Scientist: What is the target, and where does the binder sit?

Colleague: It is bacterial SufT, a putative Fe-S cluster assembly protein. The site covers an exposed strand edge, a neighbouring helix and nearby loops. All structures and binding changes here are computed, not measured.

Scientist: The target sequence is: MQVQEMIKLTRDCPAVAVPAGQRVMIGEGGEVGLVQALGGSYTVTAEGRMFRIDAKDADALGKEPTPRPELPEDASDEEVEELIWDQMRGCYDPEIPINIVDLGLIYRCEIERNESGGRSVHIDMTLTAPGCGMGNVIATDVWQRVMEVPTVDEATVEVVFDPPWDASRMTEAARLQTGMF

Our 93-residue minibinder starts as: MIQEFLDKLKSVGLNENQVLSIYEEYKDDEDVTIELYMDDEDDGSFYYELDYYDEDGNLLIRIEAFHDKDESYVTLELNKSNGKKGIFKIPKQ

This is the structural model for those sequences.
Amino acid sequence: MQVQEMIKLTRDCPAVAVPAGQRVMIGEGGEVGLVQALGGSYTVTAEGRMFRIDAKDADALGKEPTPRPELPEDASDEEVEELIWDQMRGCYDPEIPINIVDLGLIYRCEIERNESGGRSVHIDMTLTAPGCGMGNVIATDVWQRVMEVPTVDEATVEVVFDPPWDASRMTEAARLQTGMF
Amino acid sequence: MIQEFLDKLKSVGLNENQVLSIYEEYKDDEDVTIELYMDDEDDGSFYYELDYYDEDGNLLIRIEAFHDKDESYVTLELNKSNGKKGIFKIPKQ
């Protein structure tokens, strides 16, 4: 991966070390190399290490934040489900720069109406490699994005490793983009 | 207090990093109360619970760690002020 831009942080900024998944703080004035800006999140390098910076901290990089999703007041169940999937398409694997839906990481997404009239969402997802420290970060991303959908009151994200993921689960377009035939 | 929780997670192959990260975020916040509950069984199974409350007593974060012969997992419950709740379940790696 190549650095696209060198950026000095405008404030202290939380980040996640890749691939270990540990949370760190990169200080104001710290210089980072922007590698990717996908789905509103940022992958940067500093001192030979890689970090992920969440969309909510885009201003620390001098970038504009991603708008929140909207629905019509009387959106159908189908429209809500479509937005849920679109939110998951906003989640990216920092090691493979393809959204997690096109990677085939979402094994199940079930949506139920609760007693209050809102929705409870249950998602089974996997990782491209068991033991990757970024798994918790990616799953948290999915949770956060799904929870932003109007009428979703509860989201449960479960990481599963059976069946194991393999590249045959990727869309054809994703395989062509990455060279994974 | 927290080190016993983290050691327990590691001992059964559960990832402790996000639990530590959340603890580090709140440990010095005077407006947040952190409570730890630990229940160990003689057969080595256990249930640990780490709860974060605001100054009004509302639950912000609940972290549960469970282990028995069949399964091990960590569950994170996040509660937003607007009433939304998220649950995040992480199995043993």
């Amino acid at each position: 991966m190549q650095v696209q831009e060198m950026i000095k942080l405008t404030r202290d900024c939380p980040a996640v070390a890749v691939p270990a998944g540990q949370r760190v703080m990169i200080g104001e004035g710290g210089e980072v190399g922007l590698v990717q800006a996908l789905g509103g999140s940022y992958t940067v390098t500093a001192e030979g290490r890689m970090f992920r910076i969440d969309a909510k901290d885009a201003d620390a990089l001098g970038k504009e934040p991603t708008p929140r999703p909207e629905l019509p007041e009387d959106a159908s169940d189908e429209e809500v489900e479509e937005l849920i999937w679109d939110q998951m398409r906003g989640c990216y694997d920092p090691e493979i720069p393809i959204n997690i839906v096109d990677l085939g990481l979402i094994y199940r997404c079930e949506i139920e109406r609760n007693e209050s009239g809102g929705r409870s969402v249950h998602i089974d997802m996997t990782l491209t490699a068991p033991g990757c420290g970024m798994g918790n970060v990616i799953a948290t991303d999915v949770w956060q994005r799904v929870m932003e959908v109007p009428t979703v009151d509860e989201a449960t994200v479960e990481v599963v490793f059976d069946p194991p993921w393999d590249a045959s689960r990727m869309t054809e377009a994703a395989r062509l983009q990455t060279g994974m035939f | 207090m927290i080190q016993e929780f983290l050691d327990k997670l590691k001992s059964v192959g559960l990832n402790e990093n996000q639990v530590l990260s959340i603890y580090e975020e709140y440990k010095d916040d005077e407006d947040v109360t952190i409570e730890l509950y630990m229940d160990d069984e003689d057969d080595g199974s256990f249930y640990y619970e780490l709860d974060y409350y605001d100054e009004d007593g509302n639950l912000l974060i609940r972290i549960e760690a469970f282990h028995d012969k069949d399964e091990s997992y960590v569950t994170l419950e996040l509660n937003k002020s607007n009433g939304k709740k998220g649950i995040f379940k992480i199995p043993k790696q």

How do they meet?

Colleague: K85, I87 and K89, on the binder's fifth strand, pair backbone to backbone with target D153, A155, V157 and V159. Binder F88 rests against target A139 and V157. Each round edits the parent sequence, meaning the best design so far.

Scientist: Should G86F with I90Q be considered a gain-of-binding variant?

Colleague: No, it is predicted to lose binding. In the parent's fifth strand, G86 grazes target W143 and A155, while I90 lies against target N136. The variant has no reliable placement. Phenylalanine might crowd the interface, but either edit could be responsible.

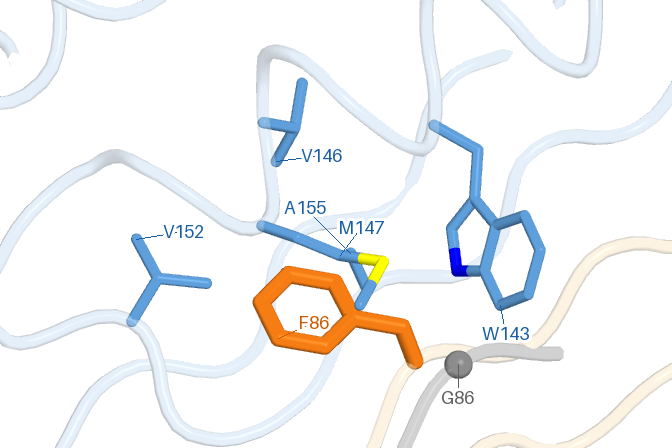
G86F near target W143 and A155, with the old side chain gray, the new one orange and target residues blue. Only one of the repeated predictions is pictured each time, with dashes for its possible hydrogen bonds; the text follows the consensus of the predictions, so the two can differ.

Scientist: Does N15Y with I90Q hurt or help?

Colleague: It helps predicted binding, and becomes the parent sequence. Binder loop residue 15 goes from brushing target N136 to resting on G133 and M134. Binder Q90 hydrogen-bonds to the target's G133 backbone and contacts V159. Since I90Q is tolerated here, G86F looks the likelier problem earlier.

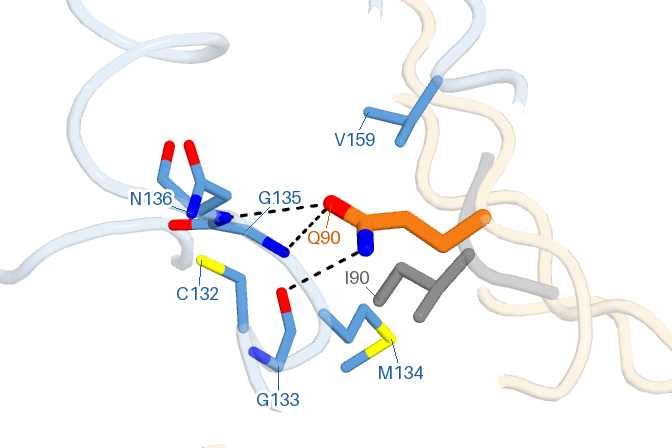
I90Q near target G133, N136 and V159, with the old binder laid onto the new pose.

Scientist: How would you describe the impact of E25R with K84E?

Colleague: Strongly negative, the model predicts, with no dependable pose. Binder E25, in the second helix, only skims target Q22, but fifth-strand K84 hydrogen-bonds to the backbone of target M147 and V152. Glutamate cannot donate such bonds, which may explain the loss.

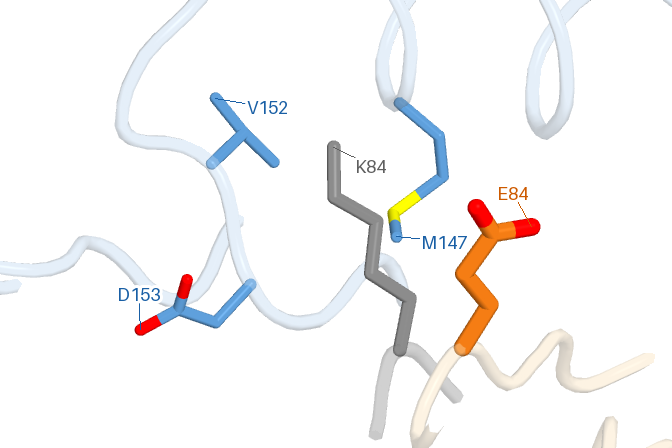
K84E near target M147 and V152, with the variant laid onto the parent's pose.

Scientist: Consider V74Y with N82D. Does it raise, lower or preserve binding?

Colleague: It lowers predicted binding. Fourth-strand V74 nestles against target M134, whereas tyrosine just grazes N136. Binder loop position 82 makes no lasting contact either way, and binder K84 loses its bond to target M147.

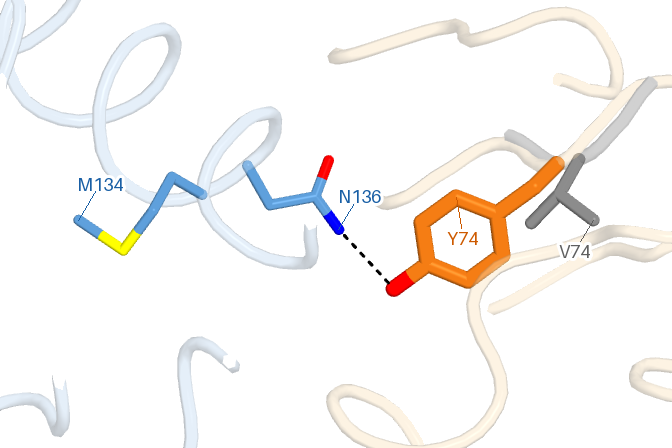
V74Y near target M134 and N136.

Scientist: Does I22Y with Q93D count as a gain?

Colleague: No, modelled binding falls and the binder shifts. Its terminal Q93 hydrogen-bonds to the target's G131 backbone and leans on F161; the shorter aspartate hardly reaches that loop. Neither side chain at binder helix position 22 keeps a target contact.

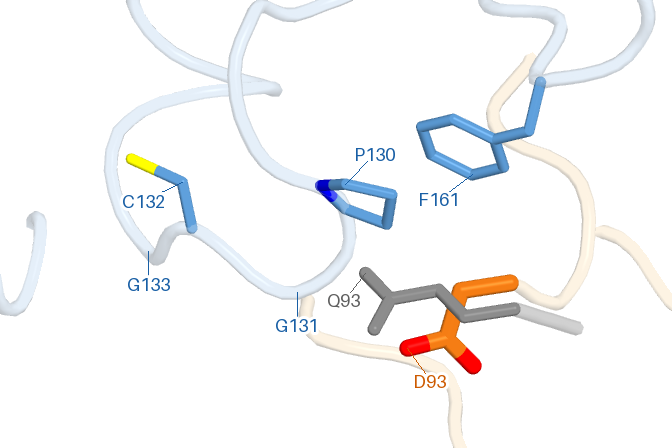
Q93D near target P130, G131 and F161.

Scientist: Say whether V74I with Q90I hurts or helps.

Colleague: It hurts, by prediction. Binder position 74 loses target M134 again. Binder I90 contacts target N136 and V159 but gives up glutamine's bond to G133. Either loss could matter.

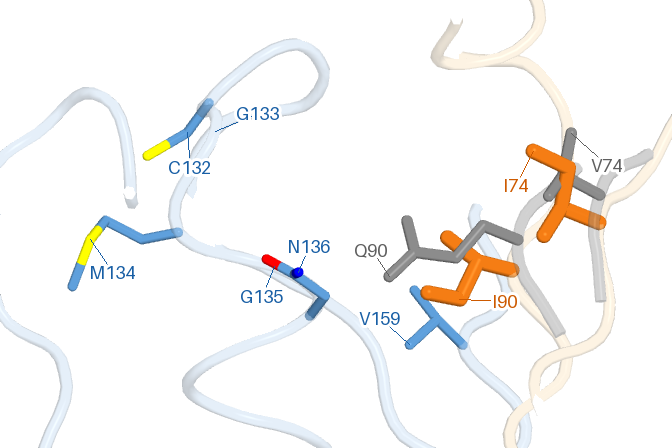
Q90I and V74I near target G133, M134, N136 and V159.

Scientist: What impact does I22V with G86S have?

Colleague: A large negative one is expected, and no convincing pose emerges. Binder I22 has no stable target contact in the parent, while G86 lies close to target W143 and A155. Both glycine replacements accompany losses, suggesting limited room, though neither comes alone.

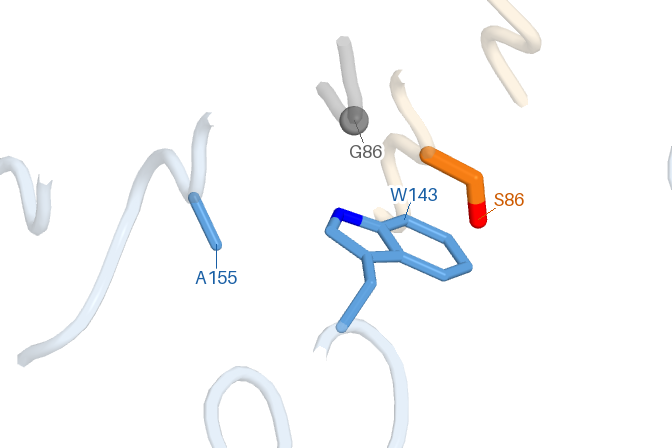
G86S near target W143 and A155, with the variant laid onto the parent's pose.

Scientist: Does I61F with I87L raise, lower or preserve binding?

Colleague: It sharply lowers predicted binding, leaving the placement uncertain. Parent I87 pairs with the target strand and rests on its T156. I61, in the binder's third strand, has no persistent target contact, so phenylalanine there might disturb the binder's own fold.

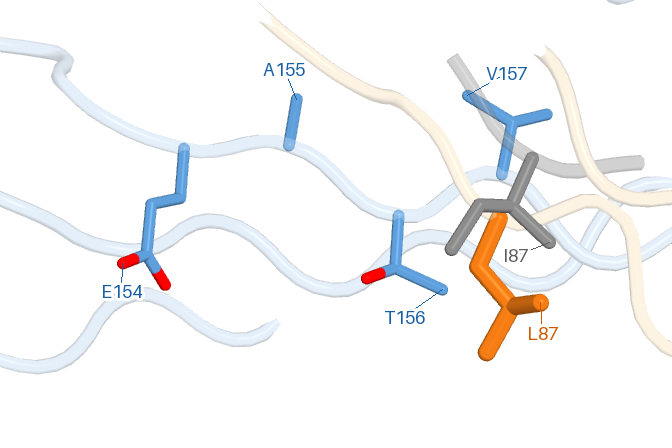
I87L near target A155, T156 and V157.

Scientist: Is E25Y with Y26V a gain-of-binding variant?

Colleague: No, it loses binding in the model and cannot be placed reliably. In the parent's second helix, E25 brushes target Q22 and Y26 holds no contact. These sparse contacts don't explain the loss.

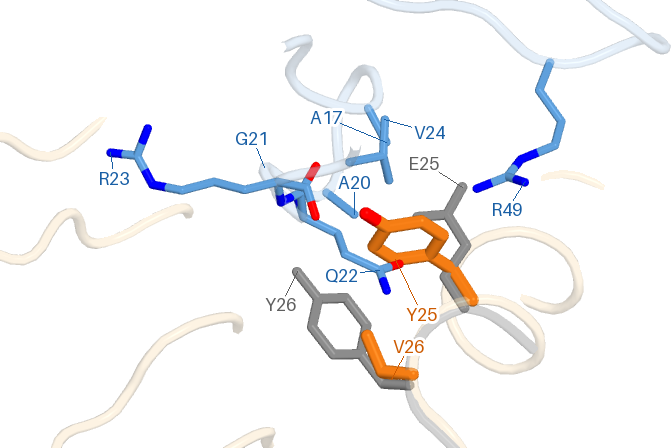
E25Y and Y26V near target A20, Q22 and R23, with the variant laid onto the parent's pose.

Scientist: Does F88L with Q90I hurt or help?

Colleague: It greatly helps predicted binding, and both edits enter the parent sequence. Binder L88 touches the same target residues as phenylalanine: A139, T140, W143 and V157. Binder I90 trades target G133 and V159 for N136. The pose shifts, bringing binder Y15 against target N136 and binder S21 against target R23, while binder K80 moves from target W143 to M147. The smaller leucine may let the strand settle better, but its effect isn't isolated.

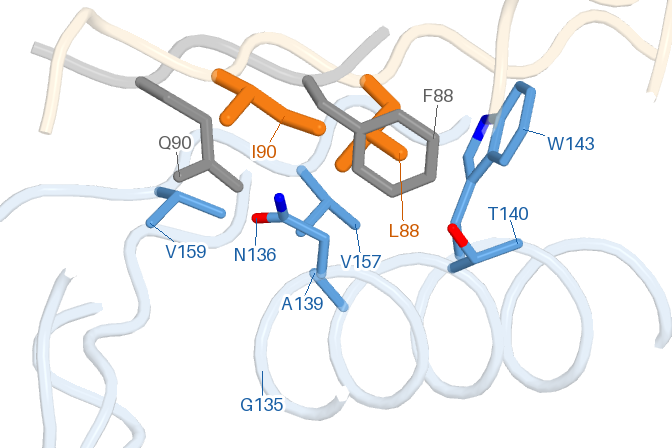
F88L and Q90I near target N136, A139, T140, W143 and V157.

Scientist: How would you describe the impact of Q18L with S21D?

Colleague: Positive, according to the prediction, so this becomes the parent sequence. In the binder's second helix, position 18 exchanges a hydrogen bond to target T140 for packing against P19 and N136. Position 21 leaves target R23 and merely skims P19. Binder I90 gains target V159. Added nonpolar contact may outweigh two losses: binder K89's salt bridge to target E158 and binder Q93's hydrogen bond to target N136.

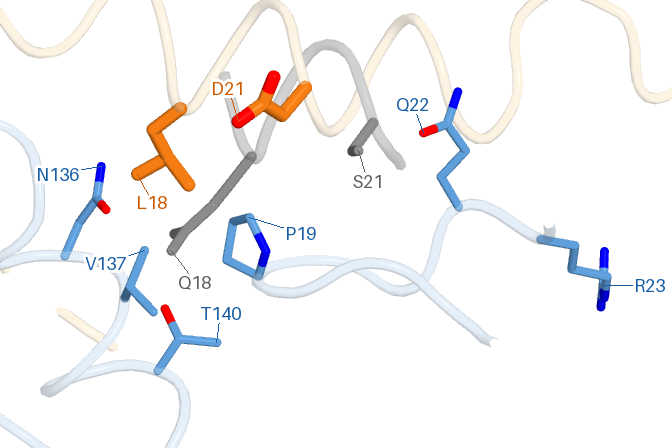
Q18L and S21D near target P19, R23, N136 and T140.

Scientist: Consider I87M with L88Q. Is binding raised, lowered or preserved?

Colleague: Greatly lowered, in the model. Binder M87 keeps the strand pairing. Binder Q88 gains a hydrogen bond to target T140 but loses V157, suggesting that a polar amide suits this largely nonpolar patch poorly.

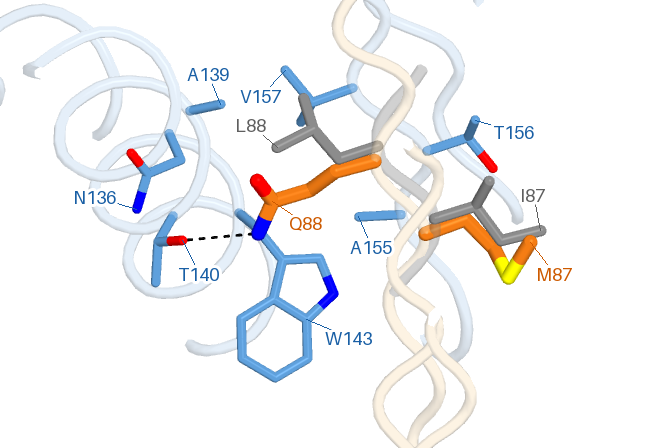
L88Q and I87M near target A139, T140, T156 and V157.

Scientist: Should E25D with I87M be considered a gain?

Colleague: No, predicted binding is about level, so the parent stays. The shorter D25 loses glutamate's hydrogen bond to the target's A20 backbone. New interactions may compensate: binder M87's backbone bonds to target W143, binder N17 bonds to target G21, and binder D21 forms a salt bridge with target R23. Tolerance of M87 points to L88Q in the previous loss.

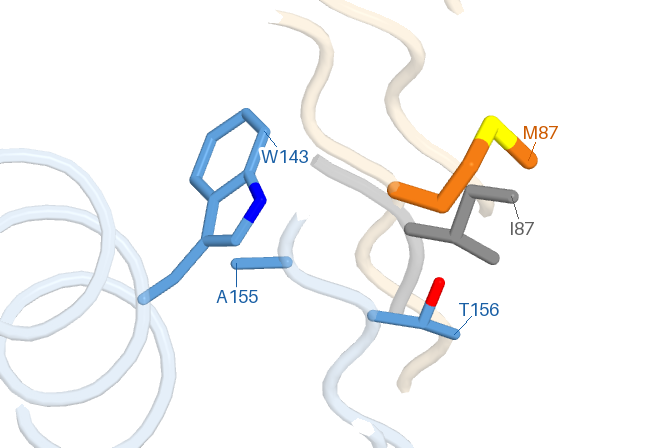
I87M near target W143, A155 and T156.

Scientist: Say whether Y26T with I87N hurts or helps.

Colleague: Neither, by prediction. Binder position 26 loses only a glancing contact with target A20. Binder N87 keeps the strand pairing and adds hydrogen bonds to target E154 and, through its backbone, W143. Neither edit is kept.

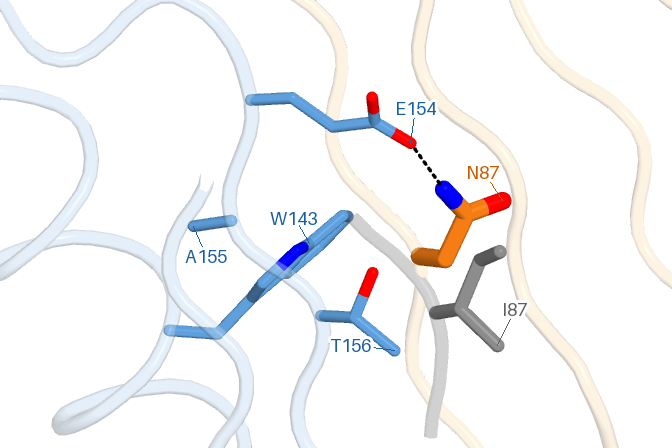
I87N near target W143, E154 and T156.

Scientist: What is the impact of K85R with I87L?

Colleague: Most likely negligible, the model says, so the parent stands. Both positions retain their backbone pairing. Binder R85 adds a salt bridge to target E154, and L87's backbone bonds to target W143. Leucine's acceptance here casts suspicion on its earlier partner, I61F.

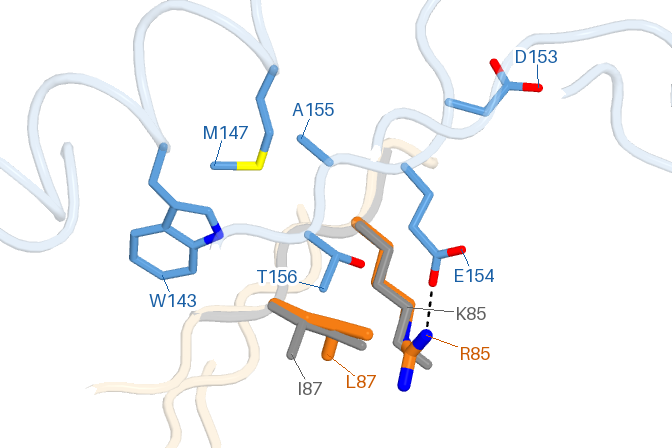
I87L and K85R near target W143, E154 and T156.

Scientist: Does K85R with I90G raise, lower or preserve binding?

Colleague: It lowers computed binding. Binder R85 stays paired, but glycine gives up most of isoleucine's contact with target N136 and V159. The pose shifts, and binder L18, L88 and P91 lose target N136, T140 and V159 respectively, although binder K92 gains a salt bridge to target E158. The missing side chain is the likelier cause.

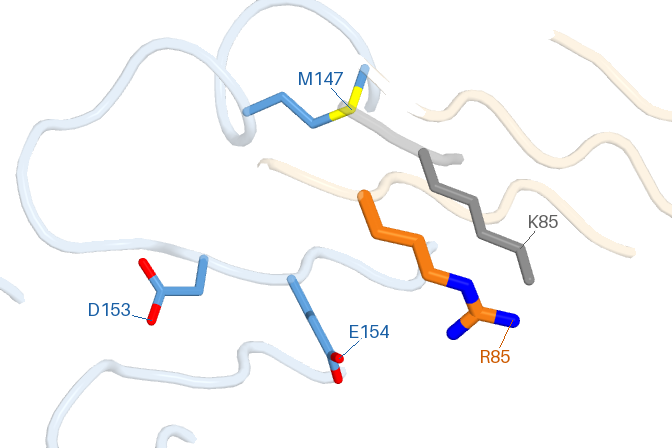
K85R near target M147, D153 and E154.

Scientist: Which design comes out best overall?

Colleague: The one carrying N15Y, Q18L, S21D and F88L, with isoleucine restored at 90. It is predicted to bind far better than the start: MIQEFLDKLKSVGLYENLVLDIYEEYKDDEDVTIELYMDDEDDGSFYYELDYYDEDGNLLIRIEAFHDKDESYVTLELNKSNGKKGILKIPKQ

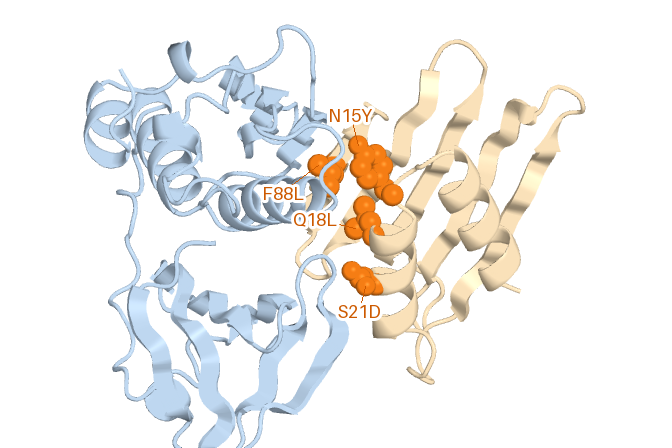
The final complex, with the target pale blue, the binder pale orange and side chains that differ from the start as orange spheres.

Scientist: So what does this target want from a binder?

Colleague: The predictions favor a strand paired to the target's edge through binder positions 85, 87 and 89. Those bonds use the backbone, which probably explains why 87 accepts varied side chains. They also favor lysine at 84 to reach the target backbone, leucine at 88 against target A139, T140 and V157, and a substantial side chain at 90, isoleucine or glutamine depending on context. On the flanks, binder L18 covers target P19 and binder Q93 reaches target G131.

The cautions are inferred from paired edits: avoid enlarging binder G86, making 84 acidic or 88 polar, stripping the side chain from 90, shortening Q93 to aspartate, or adding bulk at 61 and 74.